Designing a minibinder against the ribosome hibernation promoting factor of Moraxellaceae

The target is the ribosome hibernation promoting factor from Moraxellaceae.

Target sequence: MQIKISGHHVSVSPEMESSVHDKLAKVERHFDHINSMQVIFSKENHHSDSSYDGRKGLANHKAEVILRVPGSELFAQATADNVQTTLDLLVDKLDRQIVRHKERLKNHSNQTHHQQFALE

Starting binder sequence: SNPVVINPEEMDADDLADSMSHLLRRLARRFPREVRRMRRLVRRFERAMERASPREQRRHLRRFRRQAIRFLQRILRLKRAAQ

Co-folded model of the target and the binder:
Amino acid sequence: MQIKISGHHVSVSPEMESSVHDKLAKVERHFDHINSMQVIFSKENHHSDSSYDGRKGLANHKAEVILRVPGSELFAQATADNVQTTLDLLVDKLDRQIVRHKERLKNHSNQTHHQQFALE
Amino acid sequence: SNPVVINPEEMDADDLADSMSHLLRRLARRFPREVRRMRRLVRRFERAMERASPREQRRHLRRFRRQAIRFLQRILRLKRAAQ
């Protein structure tokens, strides 16, 4: 599995790279084959609340993952006040999407009352 | 590239909003009007879910699922018409 790590207006430290490998490599145990993973770090700006407490603005670390598997691309993102928590949340979200994707593959068809959309 | 797979009725609120936002970035060049409209609906949904009670959250999610389905169906129709 290829893991590409980048930052959008954020420097990616060796510690961040190590954390990605430590936490996200476990995703491979859920799939026989993962083509690639792209992890993008960025900072969030918070503008939505004029009564905003400065300490709440510390939830400004964002991480996105694009997971490419045979025939599909899966996406998850998370925001928290530090890199480690952000990656932990991201792993939880990605695990849920992987489980659902695997269940869809086993069934080979959509349920009649649940629509699936695949768009390039 | 591989398709983005979205299951509007099976995904929870966070997963659906995140997956739609990702898809909208990919579609923005080809379908700018449709993407702009759907981005407004995503933002409206996210704002509505803030401080919403559990009952209100379920109502907002049902509406957002229908909006996502209508959008996805429209994009598929437009792609077919361009062939």

All structures and binding outcomes here were predicted by computer, and none was measured in an experiment.

Design 1. Asp12Asn, in the loop before the binder's first helix, was predicted to bind better than the starting design. Asp12 had formed a salt bridge with the target's Arg96, whereas neutral Asn12 only grazed Arg96 and Arg100. Elsewhere, the binder's Val5 gained packing against target Arg104 and Ala118, and its Asn7 gained a hydrogen bond to Gln116. These gains may have outweighed the lost charge pair. This design became the current lead.

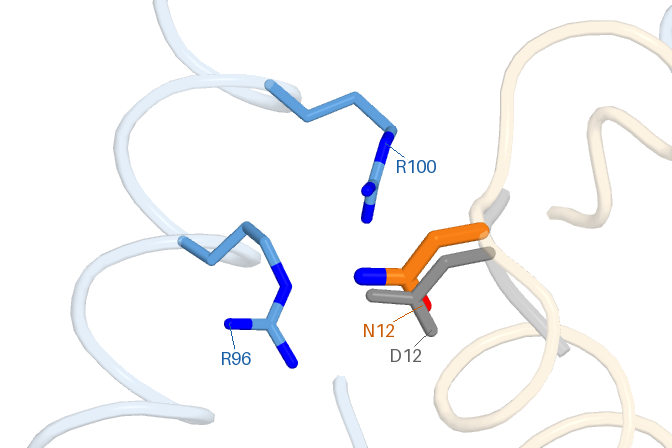
Asp12Asn near target Arg96 and Arg100, with the old side chain in gray, the new one in orange and target residues in blue. Only one of the repeated predictions is pictured each time, with dashes for its possible hydrogen bonds; the text goes by what most predictions agree on, which may be fewer bonds.

Design 2. Asp18Tyr, in the first helix, made the modelled interaction far weaker than the current lead's. Asp18 had packed against the target's Phe75 and Gln77, hydrogen-bonded to Gln77 and formed a salt bridge with Lys93. With tyrosine, the complex could not be modelled reliably, so its contacts were unknown. Losing a carboxylate that served two polar partners was a plausible cause.

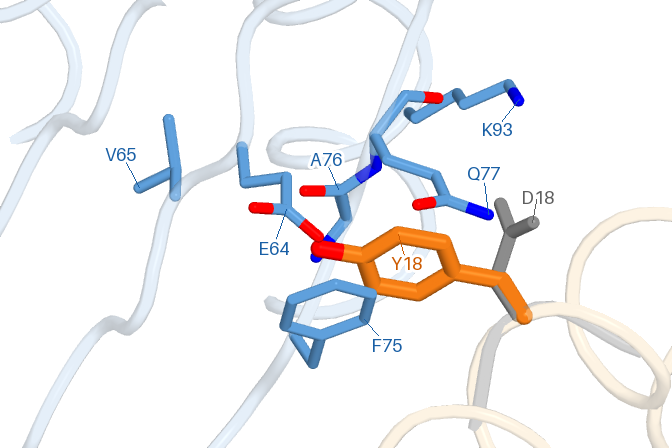
Asp18Tyr laid onto the earlier design's pose, with target residues including Phe75, Gln77 and Lys93.

Design 3. With Asp18Trp, the binder was predicted to bind far worse, and again no dependable pose emerged. Like tyrosine, tryptophan offered no negative charge to the target's Lys93, which suggested that an aromatic ring could not replace aspartate even beside target Phe75. Asp18 stayed.

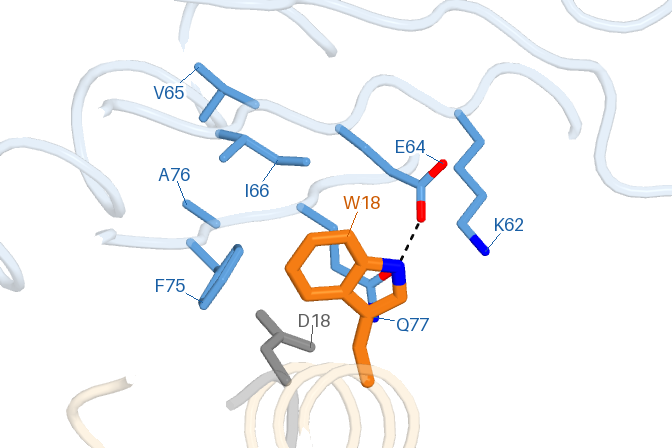
Asp18Trp with target residues including Glu64, Phe75 and Gln77.

Design 4. Asn7Thr and Asp15Gln together weakened the modelled interaction. In the binder's loop, Thr7 still packed against the target's Gln116 but lacked the hydrogen bond Asn7 had made. In the first helix, Asp15 had formed salt bridges with target Arg96 and Arg100, while uncharged Gln15 only brushed those arginines and Gln97. Either loss could have explained the result, and neither substitution was kept.

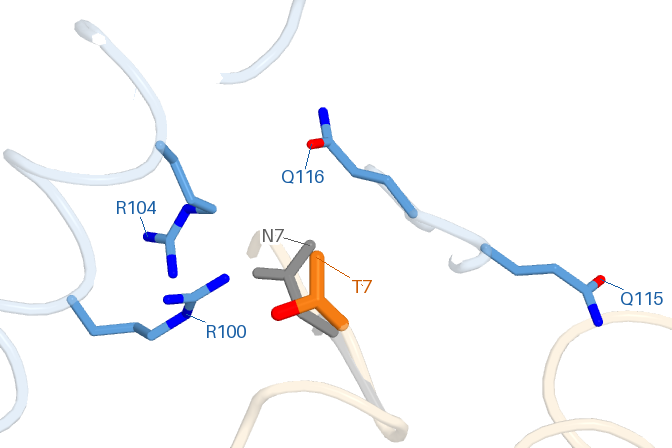
Asn7Thr with target Arg100, Arg104, Gln115 and Gln116.

Design 5. Leu72Tyr, in the third helix, was predicted to bind about as well as the current lead. Leu72 had packed against the target's Phe117, and the larger tyrosine reached Leu119 too. The binder's Val5 gained a backbone hydrogen bond with target Glu73 but lost its packing against Arg104 and Ala118. The site seemed to tolerate a ring without benefiting from it, and leucine remained.

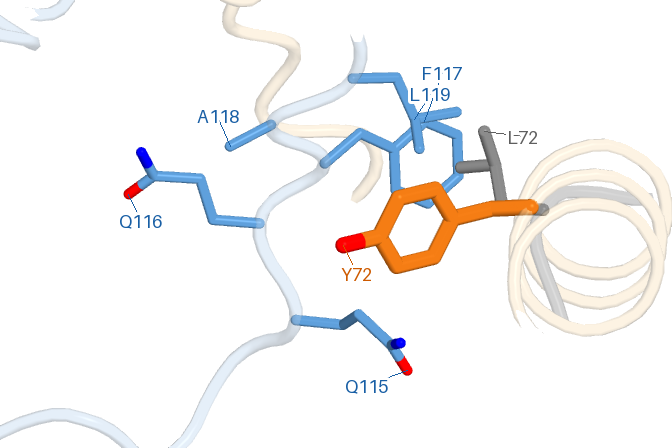
Leu72Tyr beside the target stretch from Gln115 to Leu119.

Design 6. The modelled interaction got weaker with Pro8Ile, in the loop after the binder's strand. Pro8 had packed against the target's Phe117. Isoleucine kept that contact and added packing and a backbone hydrogen bond with Gln115, while the binder's Glu9 shifted from target His114 to Gln115. The contacts did not clearly explain the decline. Proline restricts the backbone and may have held the loop in a useful shape, and it stayed in the current lead.

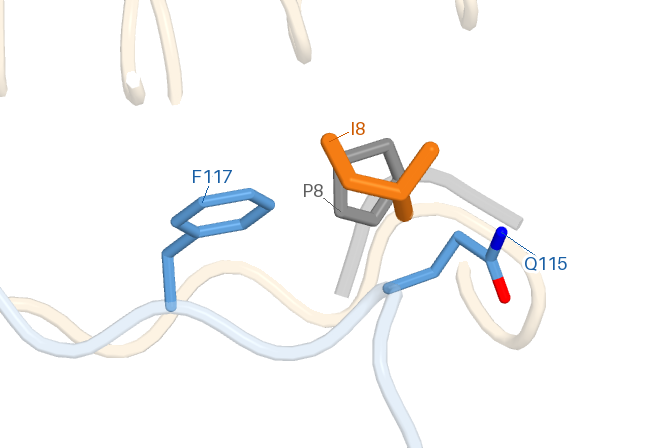
Pro8Ile with target Gln115 and Phe117.

Design 7. Val4Arg, in the binder's strand, was predicted to bind far worse. Arginine kept valine's backbone hydrogen bond with the target's Leu119 and added packing against Phe75. However, the binder's Asp18 lost its own contact with Phe75, its Asn7 lost the hydrogen bond to Gln116, and its Arg25 came near the like-charged target Lys62. A long, charged side chain probably disturbed a site suited to compact, strand-favoring valine, which was retained.

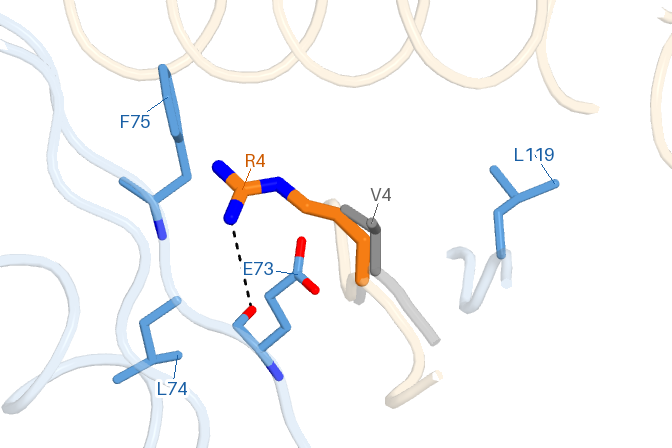
Val4Arg with target Glu73, Leu74, Phe75 and Leu119.

Design 8. Combining Met11Ser in the loop with Ile69Met in the third helix gave a weaker modelled interaction. Met11 had packed against the target's Arg100, but the short serine made no lasting contact. Met69 packed against target Phe117 as isoleucine had, and the binder's Asn7 lost its hydrogen bond to Gln116. Lost packing at position 11 was one possible cause, but the two effects could not be separated. Both substitutions were dropped.

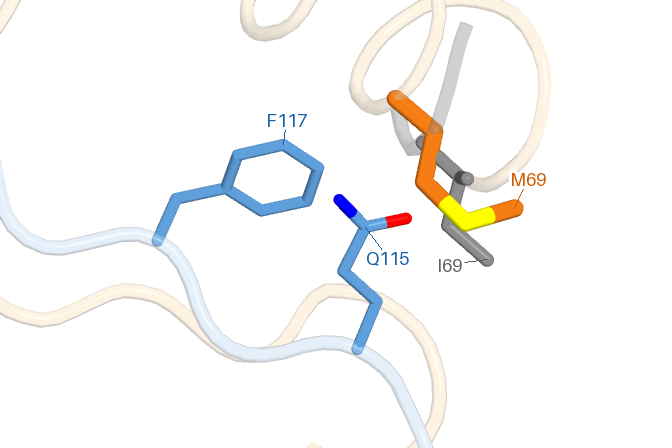
Ile69Met with target Gln115 and Phe117.

Design 9. Ile6Tyr, in the strand, was predicted to bind worse than the current lead. The backbone hydrogen bond with the target's Phe117 survived, and the ring added packing against Leu119. Nearby, though, the binder's Pro3 lost contact with target Ala118 and Glu120, and its Val5 with Ala118. The bulky ring may have pushed the strand out of its close fit, and the substitution was not kept.

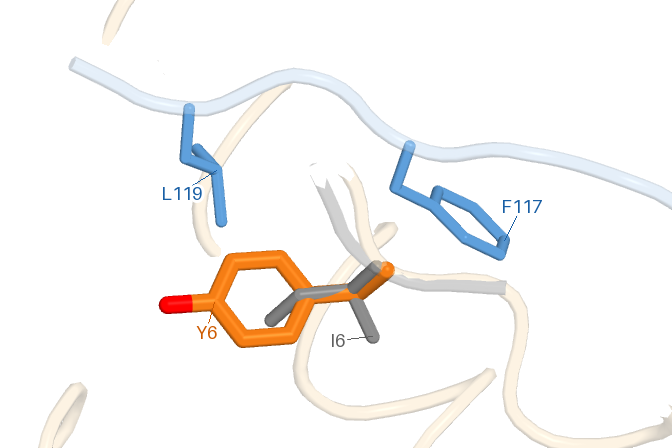
Ile6Tyr with target Phe117 and Leu119.

Design 10. The modelled interaction got stronger with Asp14Glu and Ala68Thr. In the first helix, Asp14 had hardly reached the target's Lys93, whereas glutamate, one carbon longer, packed against it and formed a salt bridge. Position 68, in the third helix, made no consistent target contact before or after. The binder's Glu10 also gained a salt bridge with target Arg104, and its Leu72 gained packing against Leu119. This comparison could not assign the gain to either substitution, and both entered the new current lead.

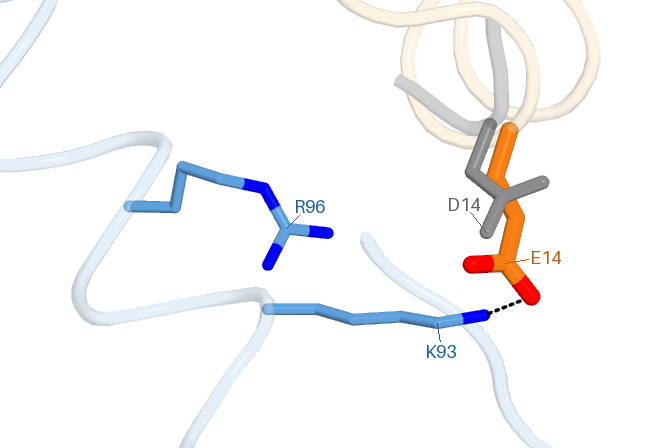
Asp14Glu with target Lys93 and Arg96.

Design 11. Leu23Tyr, in the first helix, weakened the modelled interaction. Tyrosine packed against the target's Leu119 as leucine had, and added a hydrogen bond to the backbone of Glu120. Meanwhile, the binder's Ile75 lost its contact with Leu119. The larger, more polar side chain may have upset the hydrophobic cluster around that target residue, at a cost one hydrogen bond did not repay. Leu23 stayed.

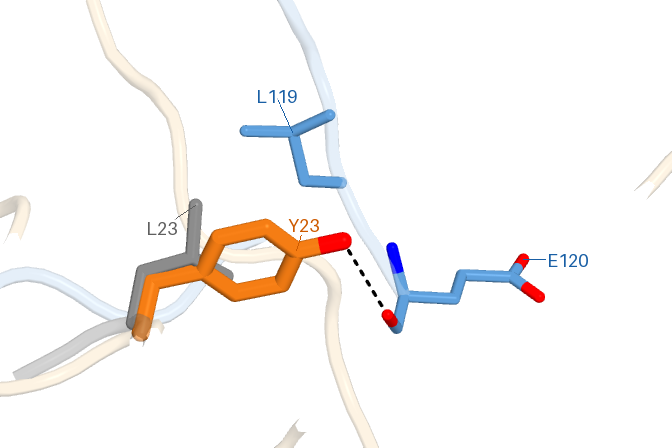
Leu23Tyr with target Leu119 and Glu120.

Design 12. Ile6Leu left predicted binding essentially unchanged. The backbone hydrogen bond to the target's Phe117 persisted. The binder's Val5 regained packing against target Arg104 and Ala118, while its Glu10 lost the salt bridge with Arg104. Taken with the tyrosine result, this suggested that position 6 accepted aliphatic side chains of similar size more readily than a large ring. The current lead kept isoleucine.

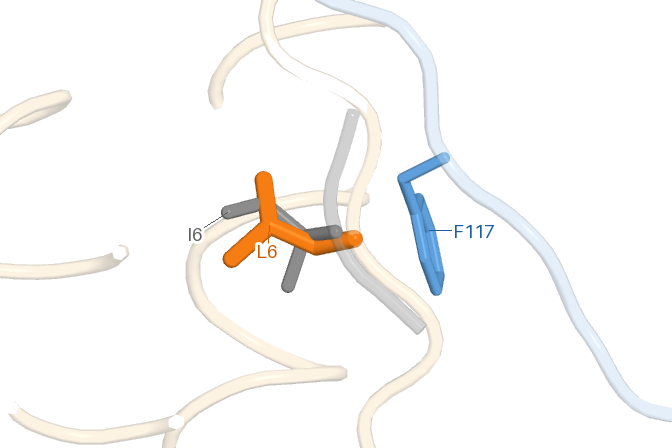
Ile6Leu with target Phe117.

Design 13. Reverting position 14 with Glu14Asp made no clear difference to the modelled interaction. The shorter side chain gave up the packing and salt bridge with the target's Lys93, yet this design, which still carried Thr68, matched the current lead. That salt bridge was therefore unlikely to explain the gain in design 10 by itself. Thr68 may have helped indirectly, though the contacts did not show how. Glu14 was retained.

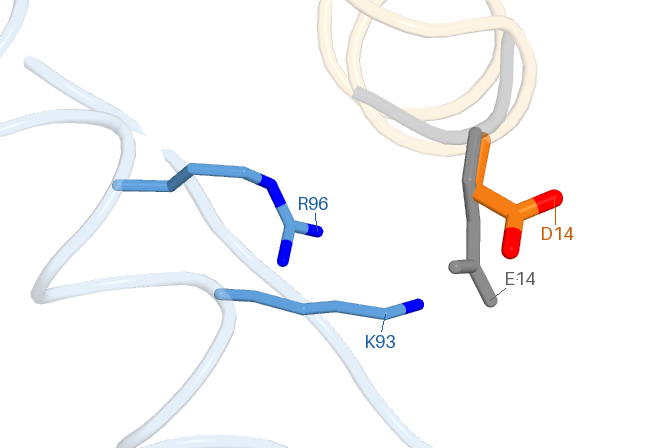
Glu14Asp with target Lys93 and Arg96.

Design 14. Glu50Lys, in the second helix, was predicted to bind about the same. The binder's Glu50 had packed against the target's Ser50, and lysine made no persistent contact. Tolerance of a full charge reversal suggested that this contact was peripheral. The current lead was unchanged.

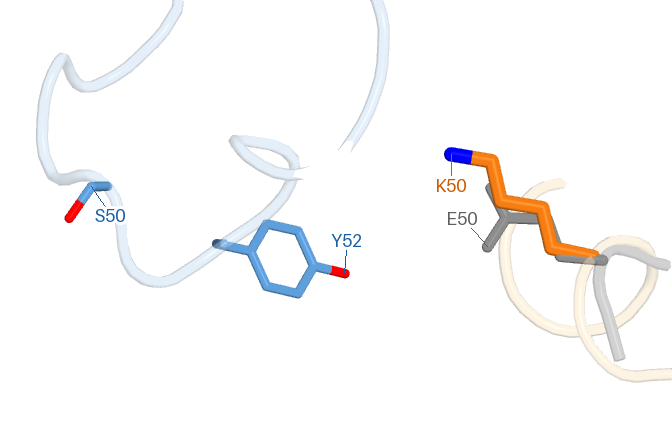
Glu50Lys with target Ser50 and Tyr52.

Design 15. With Asp18Ser, the modelled interaction became far weaker. Serine only grazed the target's Phe75, losing both the hydrogen bond to Gln77 and the salt bridge with Lys93. The binder's Pro3 also lost packing against target Leu119 and Glu120. Because a small residue fared badly as well as large ones, bulk alone could not explain this position's sensitivity. The missing carboxylate was the likelier common cause, and Asp18 remained.

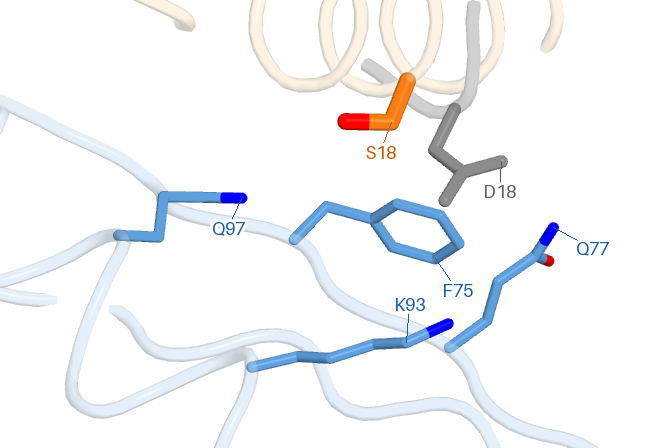
Asp18Ser with target Phe75, Gln77, Lys93 and Gln97.

Design 16. Glu10Trp, in the loop, was predicted to bind far worse. Glutamate had formed a salt bridge with the target's Arg104, and had hydrogen-bonded to and packed against His114. Tryptophan instead lay against Arg100 and Arg104. The binder's Asn7 and Ser19 also lost their hydrogen bonds to target Gln116 and Gln97, respectively. Ring packing apparently could not replace this polar network on a positively charged surface, so Glu10 was kept.

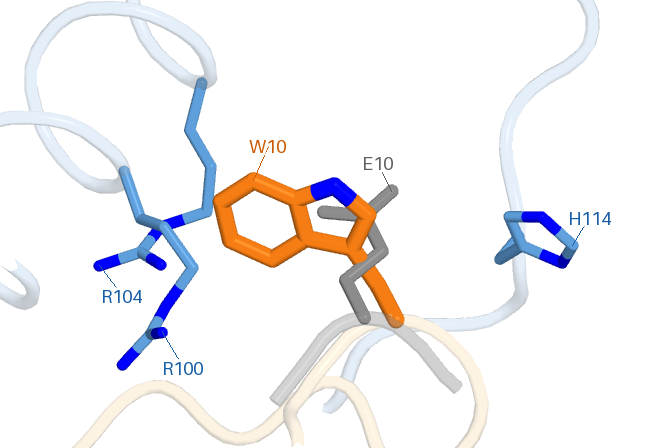
Glu10Trp with target Arg100, Arg104 and His114.

Design 17. Asn2Trp, near the binder's N-terminus, strengthened the modelled interaction. Asn2 had hydrogen-bonded to the backbone of target Val69 and Ser72 and packed against Gly71, Ser72 and Glu73. Tryptophan kept the bond to Val69 and the packing against Ser72 and Glu73, and reached Asn35 and Arg68. The binder's Ser1 also gained a hydrogen bond to target Glu120. The indole probably suited this site because it could cover more surface while still donating a hydrogen bond. This design became the current lead.

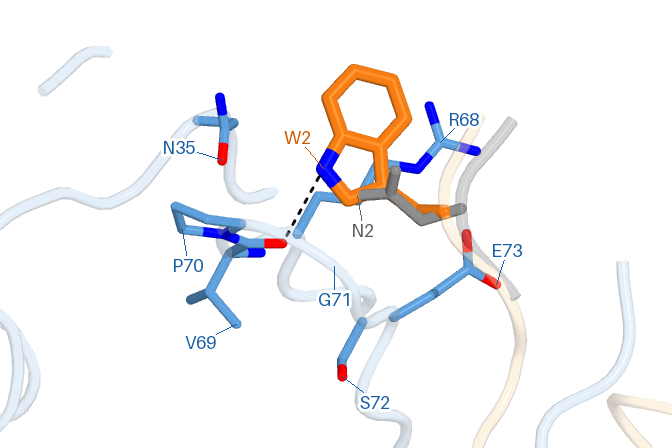
Asn2Trp with target Asn35 and the stretch from Arg68 to Glu73.

Design 18. Asp18Trp, now made on the Trp2-containing current lead, was again predicted to bind far worse. Asp18 had still been engaging the target's Gln77 and Lys93, and without it no trustworthy pose was obtained. The gains elsewhere had apparently not reduced the need for this aspartate, and the substitution was discarded.

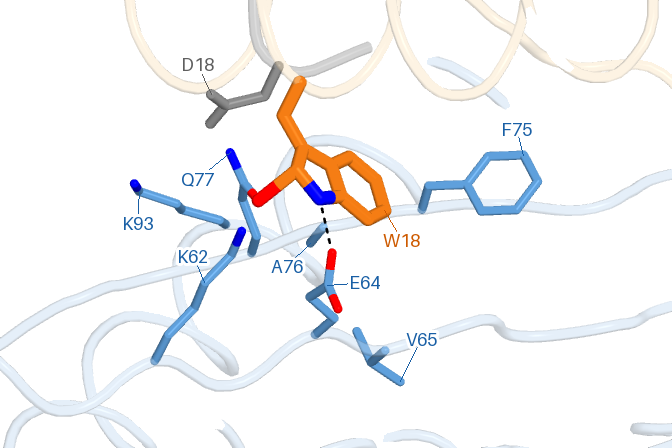
Asp18Trp with target residues including Phe75, Gln77 and Lys93.

The best design overall was design 17, which carried Asn2Trp, Asp12Asn, Asp14Glu and Ala68Thr. It was predicted to bind far better than the starting design, and its interface was modelled with confidence.

Final binder sequence: SWPVVINPEEMNAEDLADSMSHLLRRLARRFPREVRRMRRLVRRFERAMERASPREQRRHLRRFRRQTIRFLQRILRLKRAAQ

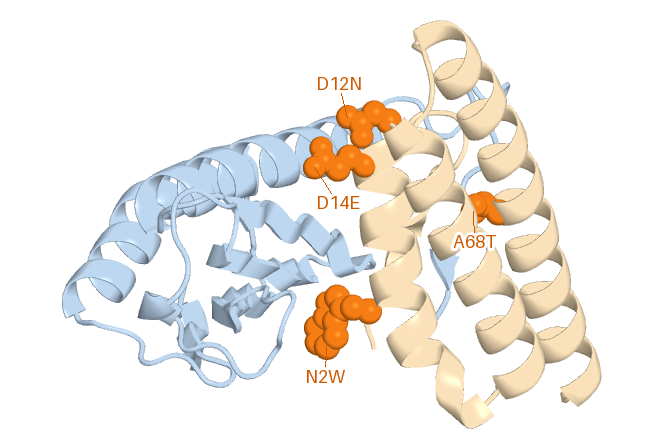
The final complex, with the target in pale blue, the binder in pale orange and the side chains that differ from the start as orange spheres.

Against this target, the predictions favored a short binder strand, at positions 4 to 6, paired through its backbone with target Phe117 and Leu119. They favored compact aliphatic side chains at positions 4 and 6, followed by proline at 8. Binder positions 23, 69, 72, 75 and 76 supplied hydrophobic packing around the same two target residues. At position 2, tryptophan was preferred to asparagine, lying against target Asn35 and Arg68.

The predictions also favored well-placed acids, above all the binder's Asp18 facing target Gln77 and Lys93, and its Glu10 facing Arg104 and His114. The binder's Asp15 paired with target Arg96 and Arg100, though its contribution was never isolated. Not every salt bridge was needed, since neutral asparagine was preferred at position 12 and either acid served at 14.

The changes to avoid, by these predictions, were replacing Asp18 or Glu10, putting arginine at position 4 or isoleucine at 8, and introducing tyrosine at 6 or 23. Several of these added contacts yet weakened the modelled interaction, so a new contact was best judged alongside what its neighbors lost.